# Reading a nanobody interface on ribosomal protein bL25

Let's begin with a tyrosine on a strand of our target, offering its broad aromatic ring to a nanobody. The target is large ribosomal subunit protein bL25 from Aliivibrio salmonicida.

Here is the target: MKFEAVVRTEQGKGASRRLRHAGKFPAIVYGGTEAPVSIELIHFDVINQMDKPEFYEAIELVIDGATVKVKPQDVQRHAFKPKVEHMDFIRI

And our starting nanobody: QLQLVESGGGLVQAGGSMRLSCAASGSIEDYMMGWHRQAPGKQRELVAAILDDNTYYDDSVKGRFTISRDNTKNTVYLQMNSLKVEDTAVYYCARYTLTKPSETYWGQGTQVTVSS

Predicted complex (target, then binder):
């Protein structure tokens, strides 16, 4: 499974809230030889795949046209709504 | 311009412990900080990283290494326990520019040598 991602231009709590209002959520990609990068993902695209076991094994992120293989490392969910707040990905 | 200065490296016997420090010339509080290492003939690889209270560890160091930070001193630490010969490397501190990863700030590195 494959998701389009965009490198974030802003960090911080305010920027994260604006992303979530736009139907997106913040994520971070780290591990391996490359420096960590902060991205945004379309919430609807991701949440619809998160009940599938293959989501938790390996996925592909297309980050500004470049494909990166990753594994979900951590998921932060909203306390009261079925929403993803943040996600960590590790490069494999 | 931000400067990162690592200290605490040196020679240690296998099974031993060592603590690295990274002093920043500016604030680290809102930034992801990390430690990378480069062993001879290998690429520089992420060892550990910290953002707020969240930590990441490479599988090769999990349970042995601990990253921490003191925002009031603008300092990041790497506690290394149960050291192995394969941990021998130059260790680099980093402050990441997550929106422009190519603009990551790097320290000059500190040599860690683990002897058998």

Every structure and outcome here comes from computational prediction, not measurement. Numbering runs sequentially along each chain, without an antibody scheme. All substitutions are in the binder, and the start is our initial running best.

## Methionine 32 to threonine

Met32, in CDR1, rests against the target's Ile28 and Pro36. The predicted effect of threonine on binding is strongly negative. No reliable pose emerges, perhaps because a short, polar side chain cannot cover that hydrophobic patch.

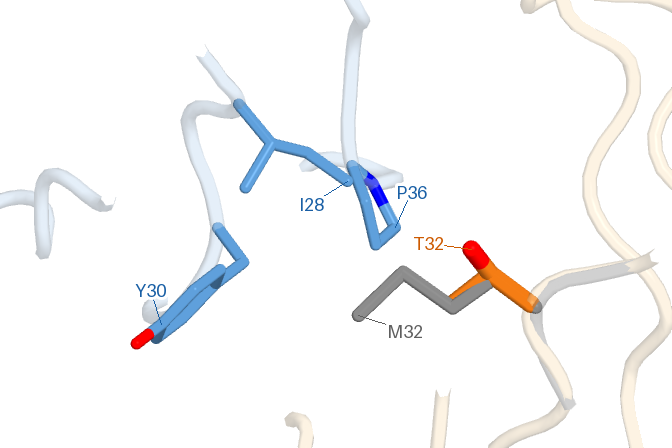
Methionine 32 (gray) to threonine (orange), overlaid on the earlier pose, with target Ile28, Tyr30 and Pro36 in blue. In every panel, a dashed line is a polar contact in that particular model; a bond that most other predictions lack is treated as absent in the text.

## Leucine 51 to asparagine, leucine 98 to tyrosine

Leu51, in CDR2, grazes target Ile28. Leu98, in CDR3, contacts target Gln11, Ile28 and Pro36 and shares a backbone hydrogen bond with Ser38. After both substitutions, predicted affinity is much lower. The binder's placement becomes uncertain; tyrosine may be too bulky, though either change could be responsible.

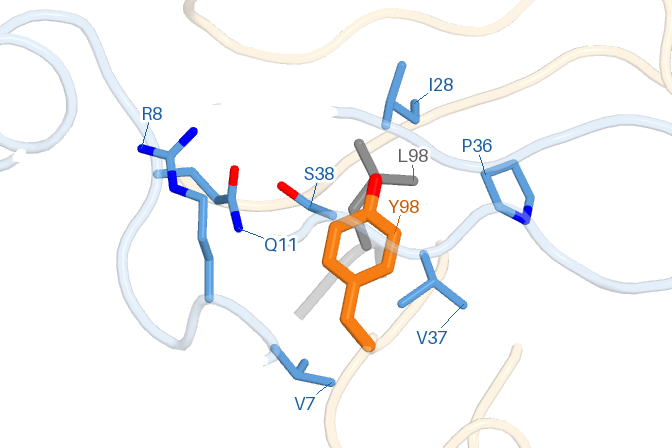
Leucine 98 to tyrosine, near target Gln11, Ile28, Pro36 and Ser38.

## Tyrosine 96 to asparagine, leucine 98 to proline

Both original CDR3 residues lean on target Pro36. With this variant, binding is expected to fall far below the running best. There is no convincing pose. Proline lacks an amide hydrogen, so it might disrupt the backbone pairing with target Ser38.

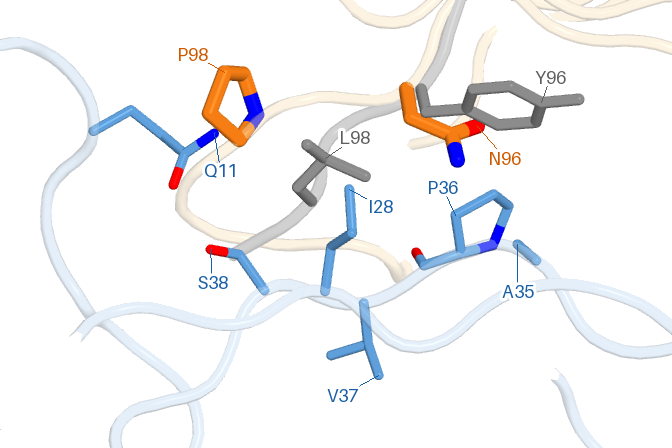
Tyrosine 96 to asparagine and leucine 98 to proline, overlaid on the earlier pose beside target Pro36 and Ser38.

## Tyrosine 56 to tryptophan, tyrosine 96 to phenylalanine

Tyr56, in CDR2, meets target Tyr30, while Tyr96 meets target Pro36. The modelled effect of this pair on binding is sharply negative. Both positions stay aromatic, and without a dependable pose, contacts cannot explain the loss.

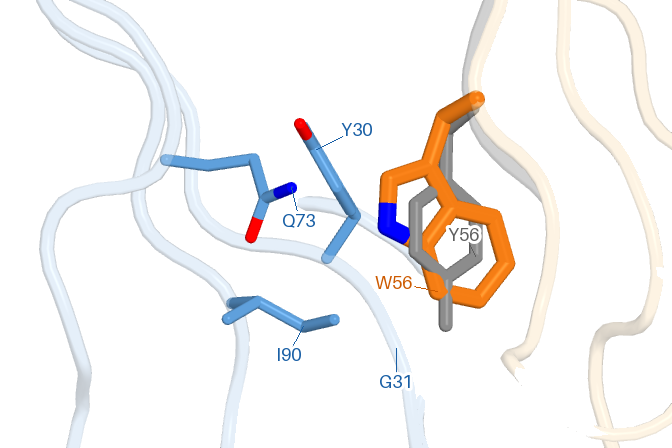
Tyrosine 56 to tryptophan, overlaid on the earlier pose beside target Tyr30 and Ile90.

## Asparagine 54 to arginine, tyrosine 96 to histidine

Asn54, in CDR2, only brushes target Gln76, and Tyr96 lies against target Pro36. After these substitutions, computed affinity is higher, and we carry both forward.

Arg54 forms a salt bridge with target Asp88, His96 keeps the proline contact, and Leu98 gains target Val37. Pairing a long, positive side chain with a carboxylate plausibly helps, but this trial cannot divide the credit.

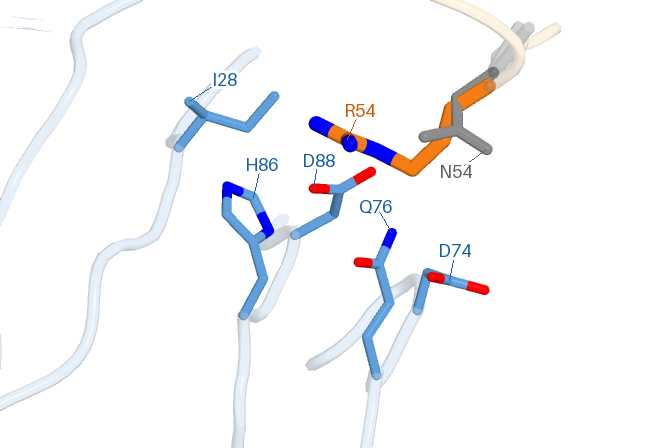
Asparagine 54 to arginine, near target Gln76 and Asp88.

## Arginine 54 to leucine

Now take that arginine, paired with target Asp88, and substitute leucine. Binding is expected to drop steeply relative to the running best. The binder finds no clear placement, probably because leucine offers the carboxylate neither charge nor hydrogen bonds.

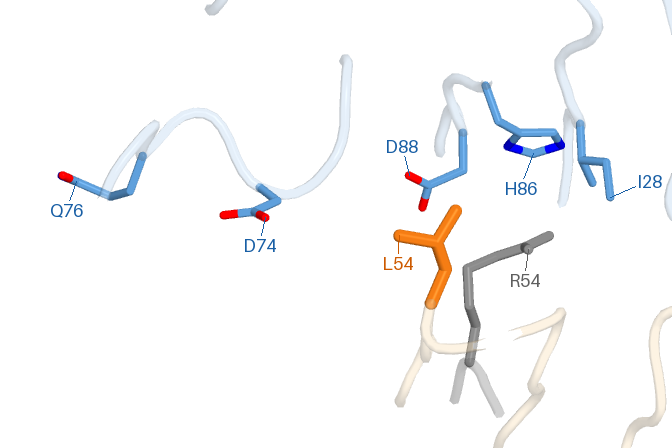
Arginine 54 to leucine, near target Gln76 and Asp88.

## Tyrosine 56 to phenylalanine, proline 101 to threonine

Tyr56 currently touches target Tyr30 and Ile90, and Pro101, in CDR3, sits against target Val37. The predicted effect on binding is strongly negative. With no trustworthy pose, we cannot tell from this pair whether the lost hydroxyl or the lost proline matters.

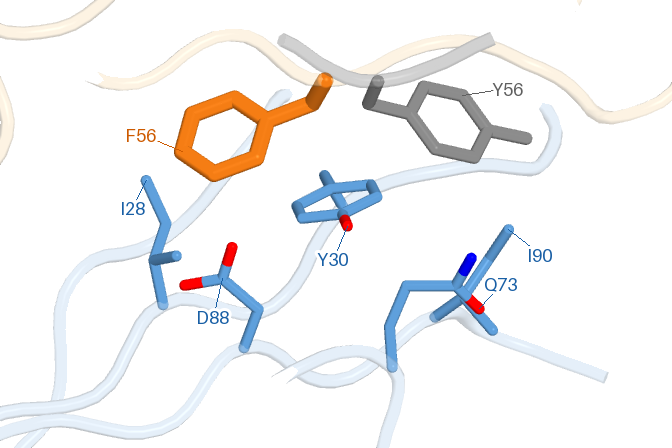
Tyrosine 56 to phenylalanine, near target Tyr30 and Ile90.

## Tyrosine 56 to phenylalanine

Suppose we only remove the hydroxyl from Tyr56, beside target Tyr30 and Ile90. After this substitution, predicted affinity is higher, and Phe56 joins the running best.

The ring keeps target Tyr30 and trades Ile90 for Asp88, perhaps settling more snugly. That points to threonine 101 as the likely trouble in the previous trial, where proline's rigidity may have been missed.

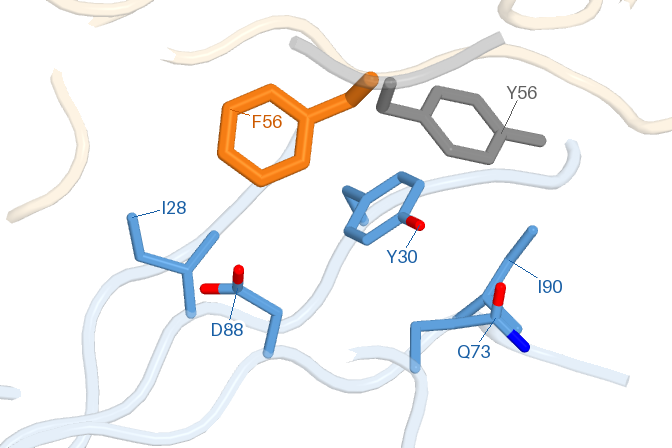
Tyrosine 56 to phenylalanine, among target Tyr30, Asp88 and Ile90.

## Histidine 96 to tyrosine

His96 rests on target Pro36. Once tyrosine returns, binding is expected to decrease relative to the running best, so histidine stays.

Tyrosine still reaches the proline, but Phe56 loses target Asp88, Leu98 loses target Val37, and Thr99 loses target Glu10. The larger ring may shift how the whole binder sits.

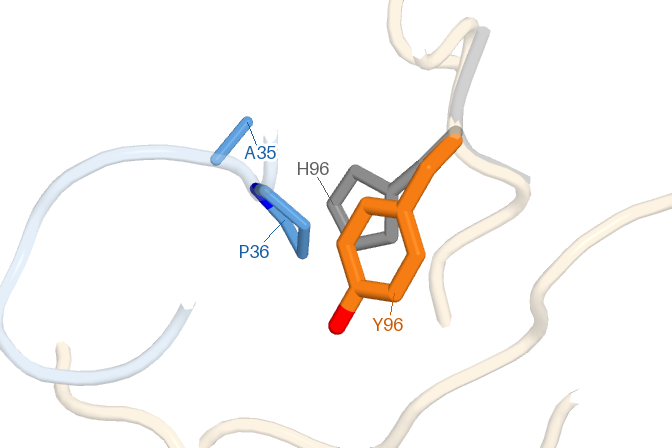
Histidine 96 to tyrosine, beside target Ala35 and Pro36.

## Threonine 99 to tyrosine

Thr99, in CDR3, nestles along the target loop from Arg8 through Gln11. The computed effect of tyrosine on binding is heavily negative. Only target Gln11 stays in contact with it, suggesting that a large ring cannot tuck in where threonine does.

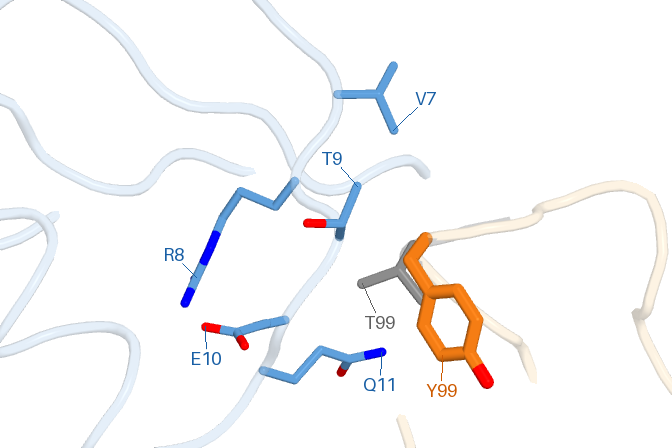
Threonine 99 to tyrosine, alongside target Arg8 through Gln11.

## Arginine 54 to histidine, phenylalanine 56 to tryptophan

Arg54 bridges to target Asp88, and Phe56 touches target Tyr30 and Asp88. After these substitutions, modelled affinity is far lower. The pose is unresolved. Histidine is shorter and mostly neutral, while tryptophan is bulkier, and either could upset this patch.

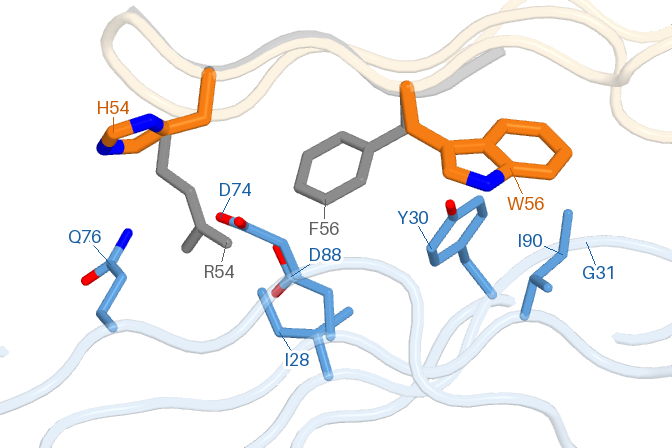
Arginine 54 to histidine and phenylalanine 56 to tryptophan, overlaid on the earlier pose near target Tyr30 and Asp88.

## Phenylalanine 56 to methionine, threonine 104 to lysine

Phe56 lies against target Tyr30 and Asp88, while Thr104, in CDR3, skims target Ala35. This variant is expected to bind much more weakly than the running best. Met56 retains only target Tyr30, and Lys104 stays peripheral. Losing the flat ring is a plausible cause, though lysine may contribute.

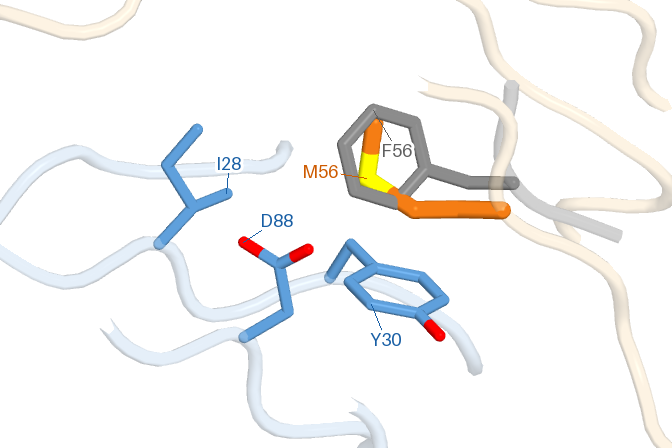
Phenylalanine 56 to methionine, near target Tyr30 and Asp88.

## Leucine 98 to serine, threonine 104 to arginine

Leu98 now fits among target Gln11, Ile28 and Pro36 through Ser38, whereas Thr104 hardly reaches target Ala35. The predicted effect on binding is severely negative. No credible pose remains. Serine probably leaves the hydrophobic patch uncovered, although arginine's part is not isolated.

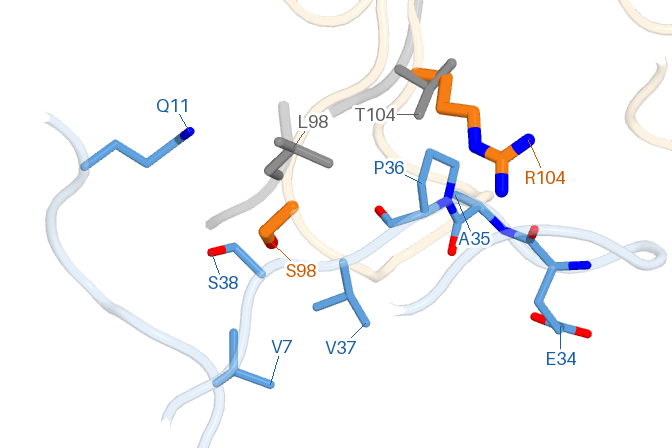
Leucine 98 to serine and threonine 104 to arginine, overlaid on the earlier pose near target Ala35 through Ser38.

## Leucine 51 to isoleucine, arginine 54 to lysine

Leu51 lightly touches target Ile28, and Arg54 pairs with target Asp88. After both substitutions, computed affinity is much lower. Yet Ile51 keeps the glancing contact and Lys54 keeps the salt bridge, so the contacts leave this result unexplained.

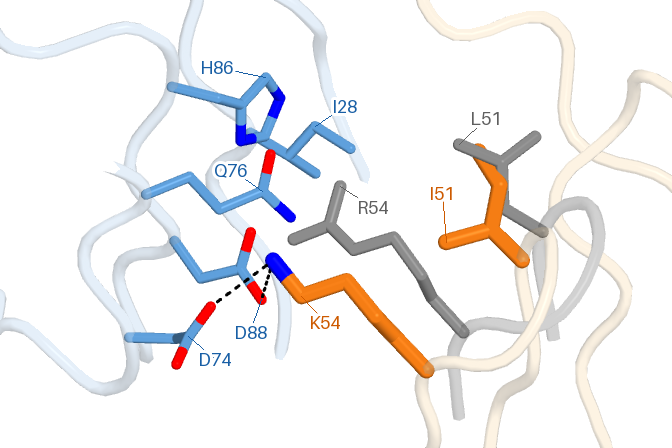
Leucine 51 to isoleucine and arginine 54 to lysine, near target Ile28 and Asp88.

## Tyrosine 57 to phenylalanine, threonine 97 to aspartate

Tyr57, in CDR2, grazes target Tyr30 and Ile90, and Thr97, in CDR3, makes no lasting target contact. With this variant, binding is expected to increase relative to the running best, and we keep both substitutions.

Phe57 retains those faint contacts, Asp97 brushes target Pro36, and Thr99 loses target Glu10. Nothing there explains the gain; an effect on loop shape is possible.

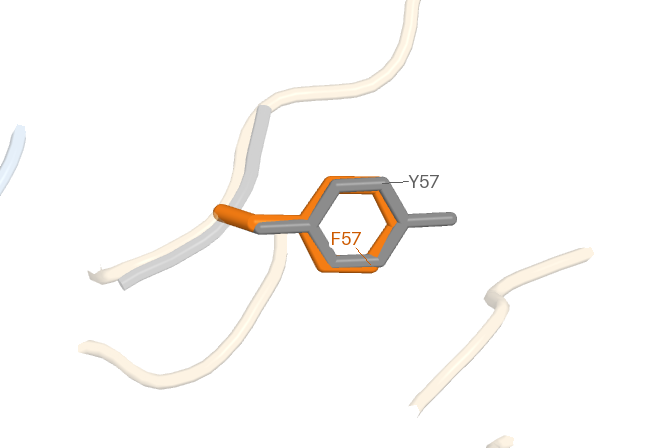
Tyrosine 57 to phenylalanine, with no target residue close enough to draw.

## Threonine 99 to serine, proline 101 to asparagine

Thr99 contacts target Arg8, Thr9 and Gln11, and Pro101 meets target Val37. The modelled effect on binding is strongly negative. The binder cannot be placed reliably. Removing threonine's methyl group, proline's ring, or both may loosen CDR3.

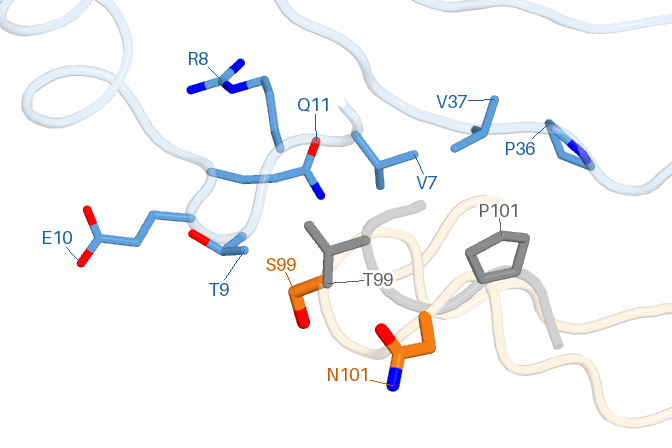
Threonine 99 to serine and proline 101 to asparagine, overlaid on the earlier pose near target Arg8, Gln11 and Val37.

## What this target wants

Our overall best carries Arg54, Phe56, Phe57, His96 and Asp97, and is predicted to bind far better than the start, with a confidently modelled interface.

Here is its sequence: QLQLVESGGGLVQAGGSMRLSCAASGSIEDYMMGWHRQAPGKQRELVAAILDDRTFFDDSVKGRFTISRDNTKNTVYLQMNSLKVEDTAVYYCARHDLTKPSETYWGQGTQVTVSS

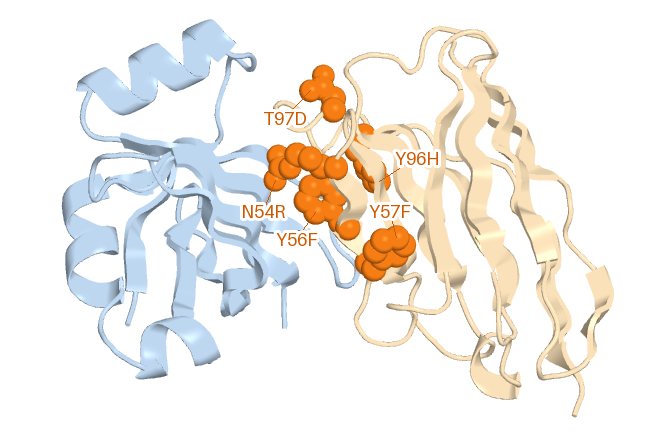
The final complex, with the target pale blue, the binder pale orange and side chains that differ from the start as orange spheres.

In CDR2, the predictions favor arginine at 54, facing target Asp88, and phenylalanine at 56, against target Tyr30. Around target Pro36, they favor a long, nonpolar Met32, a compact His96 ring, and hydrophobic Leu98, whose backbone pairs with target Ser38. Small Thr99 suits the target's Arg8 loop, and Pro101 suits target Val37. Phe57 and Asp97 are supported only as a pair.

The binder's framework supplies contacts that no trial varies: Gln43 meets target Thr33, and Leu46 meets target Tyr30 and Gly31, with a backbone hydrogen bond to Gly32.

The predictions disfavor threonine at 32, leucine at 54, and tyrosine at 96 or 99. Paired substitutions also caution against replacing Leu98 or Pro101, putting tryptophan or methionine at 56, or assuming that lysine can stand in for Arg54.